Researcher: A glutamate on one of the target's strands sits within reach of both helices of this 66-residue minibinder. The target is ribosomal protein S18-alanine N-acetyltransferase from Acidobacteriota.

Target sequence: MNALAETLTLRDARLTDMDAVAELERISFPVPWKREFFASEVGQAHRFNRVVRAPGGILAGYVFCAFAGGEIHVNKIAVDPLYRRRGVARLLMKDVLDFSARIVAEEIYLEVRPSNVPARNFYMALGFRDVGRRPQYYADGEDALVMSLFLTVPSPSP

Starting binder: NEEDYETFERILRSLRRKVRYYAYNEDRLSPEEREEYERVKKAHLAFQGVFYYYFVGVPPDRFQNQ

Predicted starting complex, target first:
């Protein structure tokens, strides 16, 4: 009678994921990235780009990041609506946090629409803080709120 | 070059740590400190953009996470 729990697979994004990534992007955002932008990010240096796959070939979510200078910039994160109650966004952000520890990053930051209250609440619950605004950042003229999570770095040896 | 990267990285780190300090003390800032916080946030965002443009490449768009 017991069914196995649905297994989610977290791995690096590949070019073969890009049709699914582009479709999820299209339904997730008012001004979606094009497929070729996602494809151009795969395999580039200074990138941390991850997908979550579910059984049946379903793309449950993705996160695309760039990193340098002790900082990680979350370029895009999205979760399939059918998986929003399954903790996929938390899984993706935990993966970014684990990566930040491996590269000894001091900050993770991102832009978010002030109007996207659910996302802002999600980031605040993870410890992100408001640190600035970019005026008229989005193509439709909305400002971006910039939010940052400041990380503890290992102390230097005495 | 590598020397330039190290110099820019030190500046970026200095600005980031000032922002962090003010962010963690935000409820206790004097009016003068709050003015400085606003200035250093703007400086950090601007320098962060310059750093990425010069050393990482311009992000694919201005339409990042929404």
């Amino acid at each position: 009678m017991n069914a196995l729990a649905e297994t989610l697979t977290l791995r690096d994004a590949r070019l073969t994921d890009m049709d699914a990534v582009a479709e999820l992007e299209r339904i997730s955002f008012p001004v979606p990235w094009k497929r070729e932008f996602f494809a151009s990010e795969v395999g580039q240096a200074h990138r941390f780009n991850r997908v979550v796959r579910a059984p049946g070939g379903i793309l449950a979510g993705y996160v695309f990041c760039a990193f340098a200078g002790g900082e990680i910039h979350v370029n895009k994160i999205a979760v399939d609506p059918l998986y929003r109650r399954r903790g996929v966004a938390r899984l993706l952000m935990k993966d970014v946090l684990d990566f930040s520890a491996r590269i000894v990053a001091e900050e993770i930051y991102l832009e978010v629409r002030p109007s996207n209250v659910p996302a802002r609440n999600f980031y605040m619950a993870l410890g992100f803080r408001d640190v600035g605004r970019r005026p008229q950042y989005y193509a439709d003229g909305e400002d971006a709120l910039v939010m940052s999570l400041f990380l503890t770095v290992p102390s230097p040896s005495p | 070059n590598e020397e330039d990267y190290e110099t820019f990285e030190r500046i970026l780190r200095s600005l980031r740590r000032k922002v962090r300090y003010y962010a963690y003390n935000e409820d206790r800032l004097s009016p003068e400190e709050r003015e400085e916080y606003e200035r250093v946030k703007k400086a950090h965002l601007a320098f962060q953009g310059v750093f990425y443009y010069y050393f990482v490449g311009v992000p694919p768009d201005r339409f990042q996470n929404q």

How do they fit together?

Modeller: All structures and outcomes here are computed, with each change judged from a predicted interface and nothing measured. That glutamate is the target's Glu71. The binder's first helix runs past it and target Gly69, Glu106 and Phe150, while the second covers target Ala68, Tyr109 and Val146. The binder's tail reaches toward target Asn75 and Tyr138. Each variant is compared with the baseline, the best design so far.

Researcher: What does R17Y+Y37L+Q48L+V56M do?

Modeller: In the first helix, Arg17 forms a salt bridge with target Glu106. In the second, Gln48 hydrogen-bonds to target Glu71 and rests against Tyr109, while binder Tyr37 and Val56 only graze the target. The predicted effect is strongly negative, and no reliable pose emerges. Removing two polar partners of the glutamates may contribute, but no single change can be blamed.

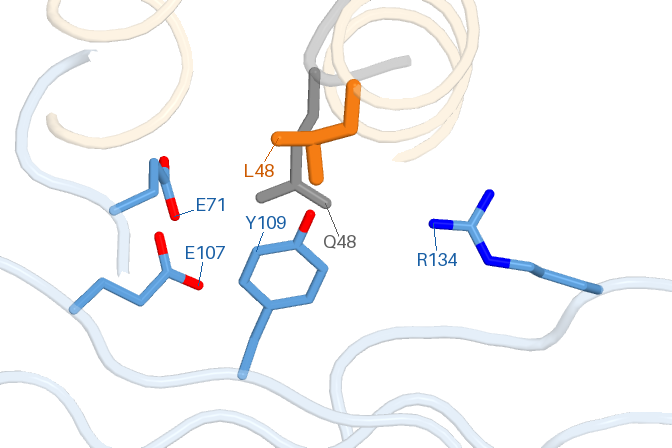
Q48L is shown with the old side chain in gray, the new in orange, and target Glu71, Glu107, Tyr109 and Arg134 in blue. Each close-up shows one of several predicted models, with close polar atoms joined by dashes; only those that persist from model to model count as bonds in the text.

Researcher: And L12M+K41R+Q48V+R62E?

Modeller: Binder Leu12 lies against target Gly69 and Glu71, Lys41 against target Val131, and Gln48 bonds to Glu71. In the tail, Arg62 bonds through its backbone to target Tyr137. This too has a strongly negative predicted effect. The binder cannot be placed with confidence, so the loss of Gln48, shared with the previous variant, is only a suspect.

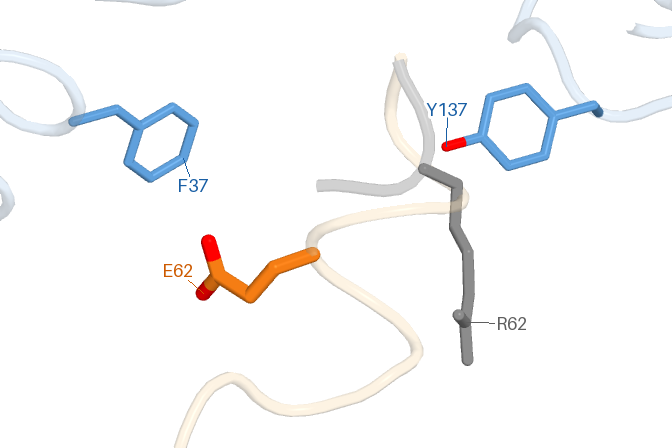
R62E is overlaid on the earlier design's pose, near target Phe37 and Tyr137.

Researcher: What about Y5S+R20W+Q64L+N65F?

Modeller: Binder Tyr5 bonds to the target's Gly69 backbone, and Arg20 contacts target Phe150 and Leu151. In the tail, Gln64 sits against target His73 and Asn75, and Asn65 bonds to target residues including Ile77 and Tyr123. The predicted effect is negative. Trp20 spreads from target Phe150 to Pro154, but Ser5 and Leu64 lose steady contact, and Phe65 meets only target Tyr137. The lost hydrogen bonds may outweigh the added packing.

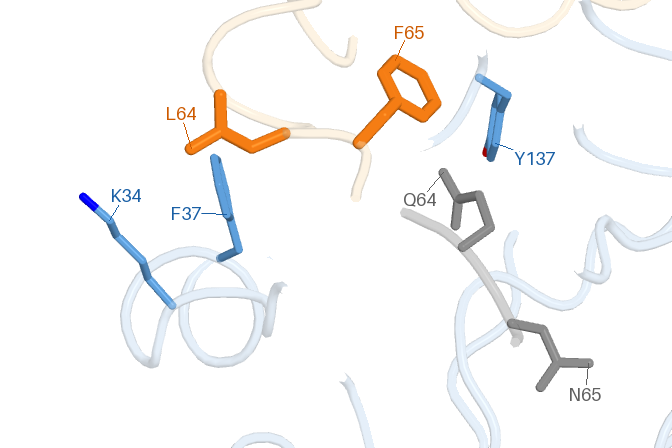
N65F+Q64L appears near target Lys34, Phe37 and Tyr137, with the old binder overlaid on the new pose.

Researcher: What happens with Q48K?

Modeller: Gln48 offers a neutral amide to target Glu71 while leaning on Tyr109. The predicted effect is positive, and this becomes the baseline. Lys48 keeps the Tyr109 contact and forms salt bridges with target Glu71 and Glu107, so its long, positively charged side chain probably suits this acidic pair. Meanwhile, binder Asn65 loses its bonds to target Ile77 and Tyr123.

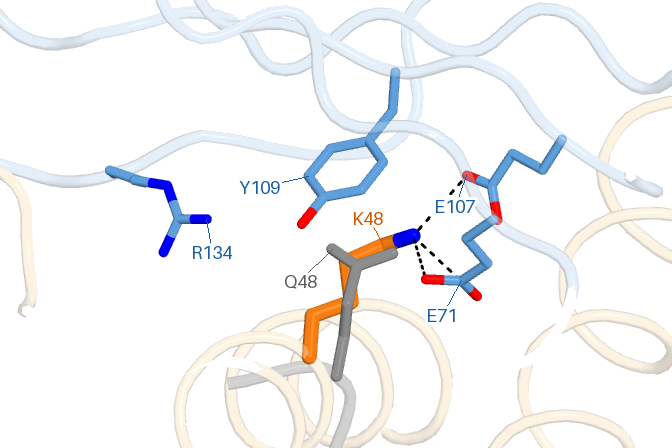
Q48K is shown among target Glu71, Glu107, Tyr109 and Arg134.

Researcher: And Y53A?

Modeller: Tyr53, in the second helix, has no lasting contact with the target. The predicted effect is neutral, so the change is not kept. Alanine makes no steady contact either, which suggests this position contributes little to the interface.

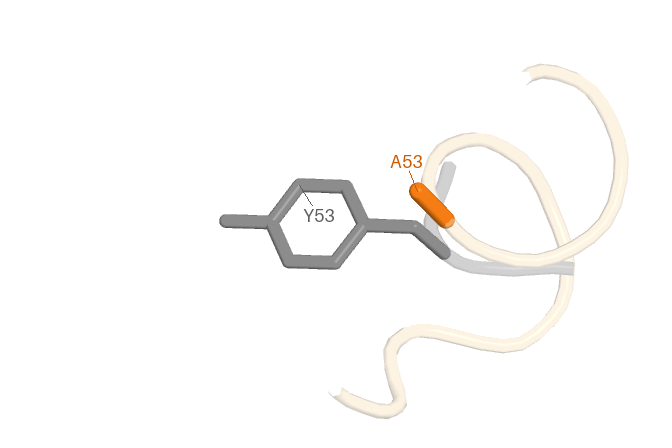
Y53A is shown with no target residue near enough to draw.

Researcher: How does R16K+L45V+K48Y+Q64Y fare?

Modeller: Binder Arg16 forms salt bridges with target Glu71 and Glu106, as Lys48 does with Glu71 and Glu107. Leu45 rests on target Arg134 and Val146, and Gln64 now just brushes target Trp33. A large negative effect is predicted, with no dependable pose. Removing one positive charge and shortening the side chain carrying another plausibly disrupts the pairing with the glutamates, though the changes are not separated.

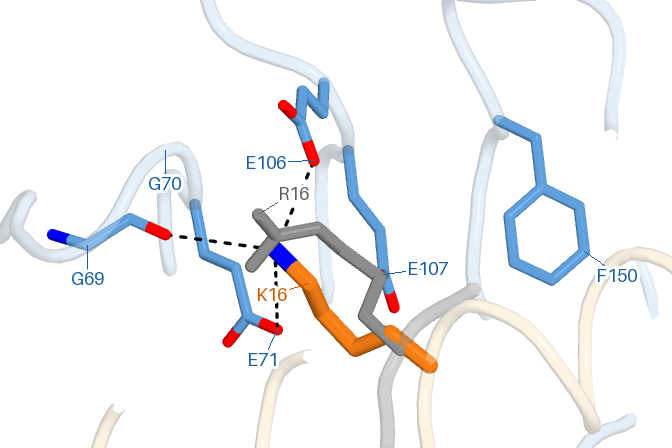
R16K is shown beside target Gly69, Glu71, Glu106, Glu107 and Phe150.

Researcher: What about L12N+L45Y+F51I+Y52N?

Modeller: Leu12 touches target Gly69 and Glu71, and Leu45 target Arg134 and Val146. Further along the second helix, Phe51 covers target Ala68 and Gly69, while Tyr52 lies against target Ala66, Phe67, His73 and Tyr109 and bonds to the Glu71 backbone. The prediction is essentially neutral, and the baseline stays. Binder Asn12, Tyr45 and Asn52 hydrogen-bond to target Glu71, Glu111 and Tyr109 respectively, perhaps offsetting the lost aromatic packing.

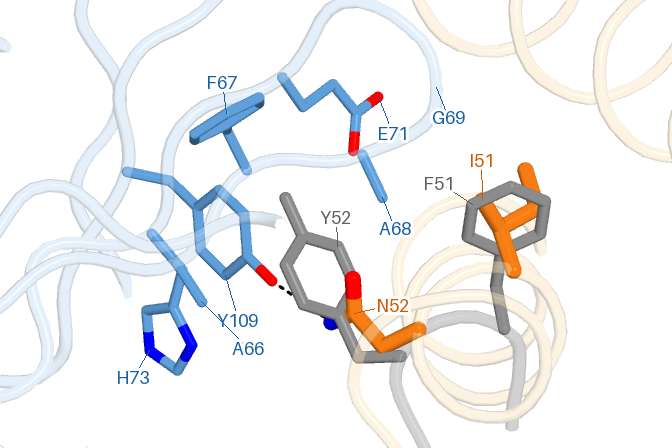
Y52N+F51I is shown against target Ala66, Ala68, Glu71, His73 and Tyr109.

Researcher: And L12I+R16M+K41R+N65Q?

Modeller: Binder Leu12 and Arg16 both meet target Gly69 and Glu71, with the arginine also bridging to Glu106. Lys41 touches target Val131, and Asn65 skims target Val31. The predicted effect is sharply negative. Met16 still lies against target Glu106, Glu107 and Phe150 but cannot form salt bridges, a likely cause, though not isolated. Ile12 also loses Gly69, Arg41 hardly reaches the target, and Gln65 bonds to target Trp33.

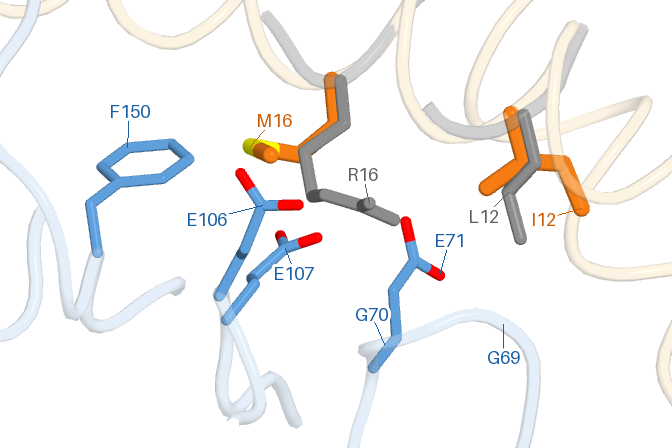
R16M+L12I is shown near target Gly69, Glu71, Glu106, Glu107 and Phe150.

Researcher: What does Q64H do?

Modeller: In the baseline, Gln64 only grazes target Trp33. Little changes overall: the predicted effect is neutral and the variant is set aside. His64 settles against target His73 and Asn75, and binder Arg62 gains a salt bridge with target Glu41, but these extra tail contacts bring no evident benefit.

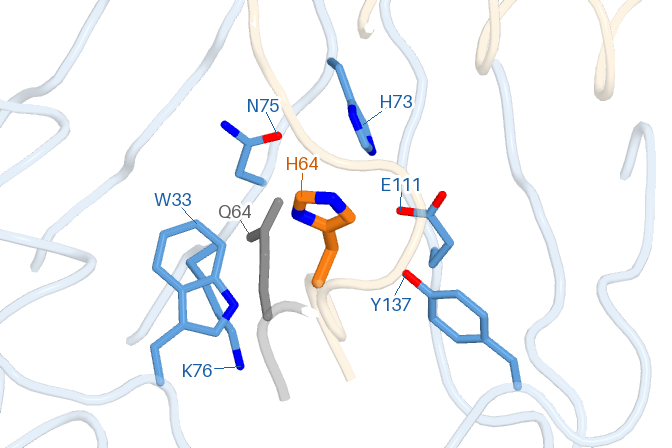
Q64H appears near target Trp33, His73, Asn75 and Tyr137, with the old binder overlaid on the new pose.

Researcher: And Q64G?

Modeller: This removes the same lightly engaged side chain altogether. Again the predicted effect is neutral, leaving the baseline in place. The Gly64 backbone bonds to target Lys76 and Tyr137, so a side chain seems dispensable here.

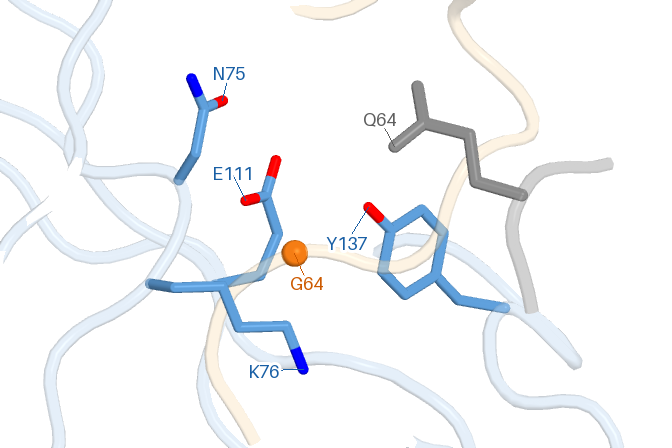
Q64G appears near target Asn75, Lys76, Glu111 and Tyr137, with the old binder overlaid on the new pose.

Researcher: What happens with K48I?

Modeller: Lys48 pairs with target Glu71 and Glu107 and lies along Tyr109. The effect is predicted to be strongly negative. Ile48 still touches Glu71 and Tyr109, but both salt bridges are gone. Hydrophobic contact apparently cannot substitute for a polar partner beside these carboxylates, which also fits the variants carrying leucine or valine here.

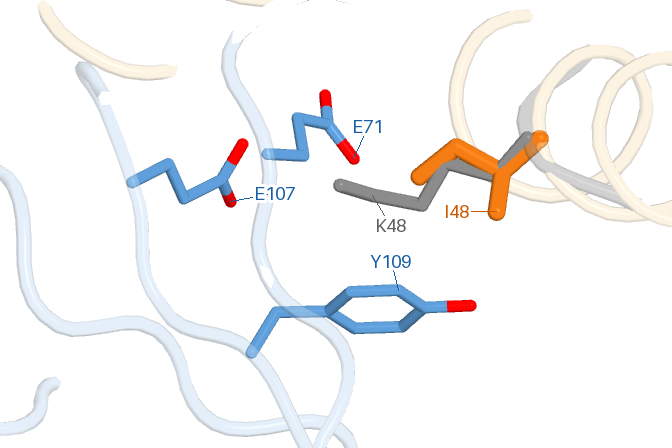
K48I is shown beside target Glu71, Glu107 and Tyr109.

Researcher: How about K41E?

Modeller: The binder's Lys41, in the second helix, rests on target Val131. Here the predicted effect is negative. The new glutamate keeps that contact and adds a bond to the target's Gly132 backbone, so the contacts do not explain the result. Reversing the charge may be unfavorable at a site with several acidic residues.

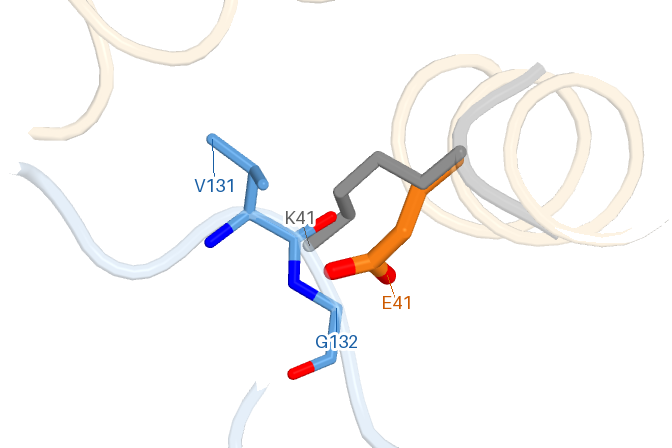
K41E is shown next to target Val131 and Gly132.

Researcher: And H44Y?

Modeller: Binder His44, one helical turn from Lys48, hydrogen-bonds to target Glu71. The change has a negative predicted effect. Tyr44 bonds to both Glu71 and target Glu107, yet binder Leu12 and Arg16 lose their packing against Glu71. The larger ring may crowd the other residues that share this glutamate.

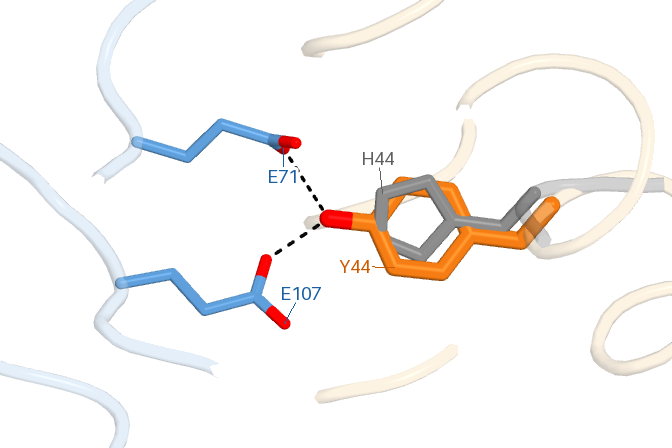
H44Y is shown with target Glu71 and Glu107.

Researcher: What about R13H+R17K+F55Y+P59F?

Modeller: Binder Arg13 brushes target Glu106, with which Arg17 forms a salt bridge. Phe55 grazes target His46, and Pro59 has no steady partner. The predicted effect comes out negative. His13 bonds to Glu106, but Lys17 loses contact, while Tyr55 and Phe59 add nothing. Trading a salt bridge for a hydrogen bond may be part of the cost.

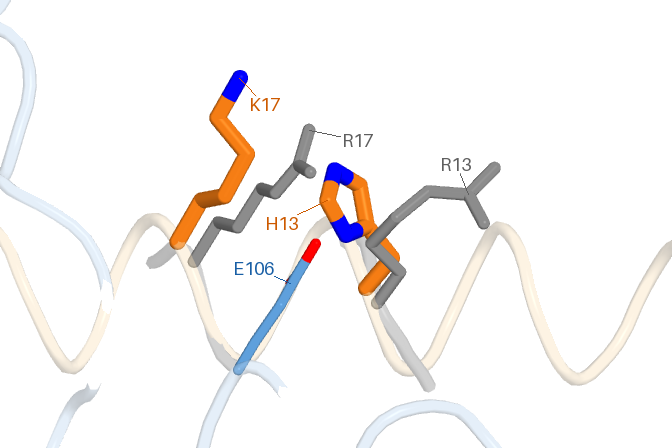
R13H+R17K is shown beside target Glu106.

Researcher: How does R20N+H44K+F51N+Y52R fare?

Modeller: Arg20 contacts target Phe150 and Thr152, and His44 bonds to target Glu71. Binder Phe51 and Tyr52 cover the target patch around Ala66, Ala68 and Tyr109. Together the changes have a negative predicted effect. Asn20 stays on Phe150, and Lys44 bridges to target Glu71 and Glu107, but binder Lys48 loses its Glu107 bridge. Asn51 disengages and Arg52 meets only target His73. Competing lysines and reduced packing could both contribute.

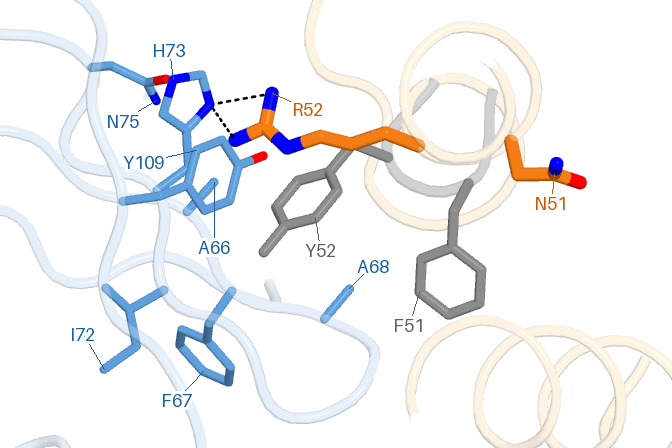
Y52R+F51N is shown against target Ala66, Phe67, Ala68, His73 and Tyr109.

Researcher: And N65L?

Modeller: In the baseline, Asn65 makes only glancing contact with target Val31. A negative effect is predicted. Leu65 finds no stable partner, though so small a loss hardly explains the outcome. Asparagine hydrogen-bonds to the target in several related models, an option a leucine side chain lacks.

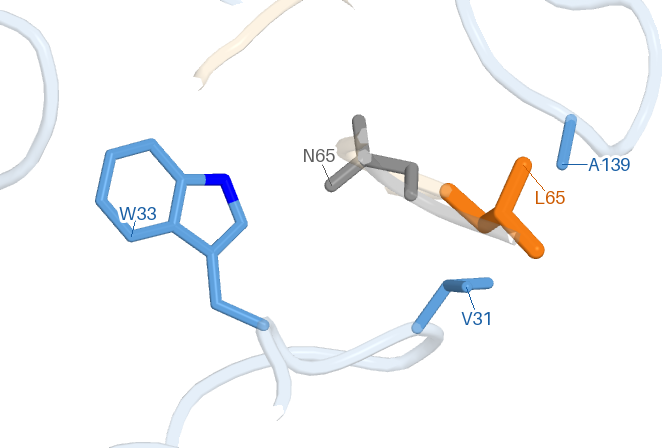
N65L is shown near target Val31, Trp33 and Ala139.

Researcher: What does Y5W+R20E+L45F+Y52E do?

Modeller: Tyr5 bonds to target Gly69, Arg20 meets target Phe150 and Thr152, Leu45 touches target Arg134 and Val146, and Tyr52 covers the patch around target Ala66. The predicted effect is negative. Glu20 keeps both partners, but Trp5 detaches, Phe45 loses Val146, and Glu52 exchanges ring packing for bonds to target His73 and Tyr109. Lost packing and added negative charge are both plausible causes.

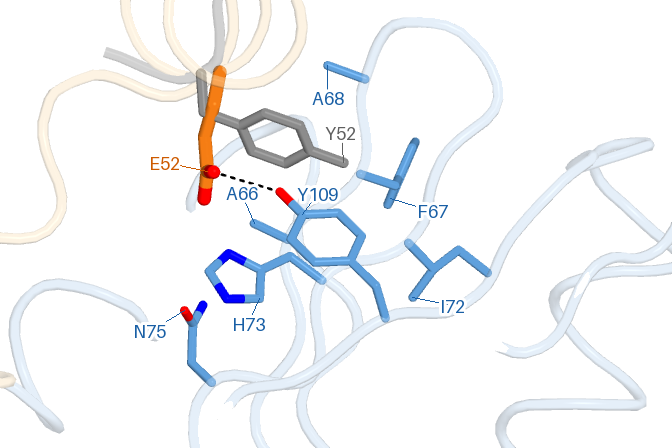
Y52E is shown among target Ala66, Phe67, Ala68, His73 and Tyr109.

Researcher: And A23L+G49T+Y52F+Q64H?

Modeller: Ala23, in the first helix, bonds through its backbone to target Arg129, while Gly49, in the second, has no steady contact. Tyr52 covers its patch and bonds to the target's Glu71 backbone, and Gln64 grazes target Trp33. The predicted effect is positive, making this the baseline. Leu23 lies against target Arg129 and Phe150, and Thr49 hydrogen-bonds to target Arg134. Phe52 covers the patch, including target Ala68, without the hydroxyl, while His64 touches the target only lightly. Q64H was neutral alone, so the helix changes probably matter more, but their shares are unknown.

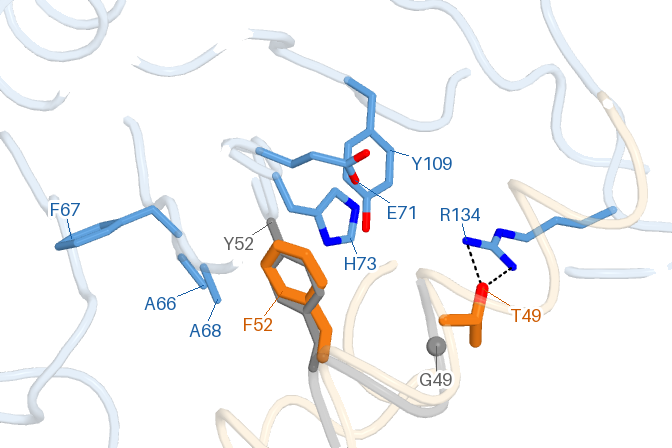
Y52F+G49T is shown with target Ala66, Ala68, Glu71, His73, Tyr109 and Arg134.

Researcher: Which design comes out best overall?

Modeller: The one carrying A23L+Q48K+G49T+Y52F+Q64H. Its interface is modelled with confidence, and the predicted effect relative to the start is strongly positive.

Final binder: NEEDYETFERILRSLRRKVRYYLYNEDRLSPEEREEYERVKKAHLAFKTVFFYYFVGVPPDRFHNQ

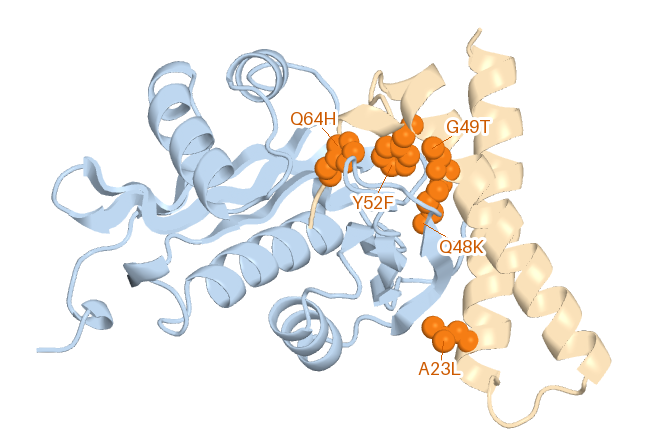
The whole final complex has the target in pale blue and the binder in pale orange, with side chains that differ from the start as orange spheres.

Researcher: So what does this target want from a binder?

Modeller: The predictions favor positive charge facing the target's Glu71, Glu106 and Glu107. The clearest case is binder position 48, where lysine beats glutamine and isoleucine does far worse. Histidine is preferred to tyrosine at 44, and Arg16 and Arg17 look worth keeping, though their evidence comes from combined changes.

Around that center, the best model has phenylalanines at binder positions 51 and 52 against the target's Ala68 region, leucines at 23 and 45, and a small hydrogen-bonding side chain at 49, none tested alone. Position 53 tolerates alanine and 64 tolerates glycine or histidine, whereas 65 favors asparagine over leucine.

The predictions argue against hydrophobic replacements for the salt-bridging residues, extra bulk beside target Glu71, glutamate at binder position 41 and, less certainly, a charge at 52. They favor new contacts that leave the existing salt bridges intact.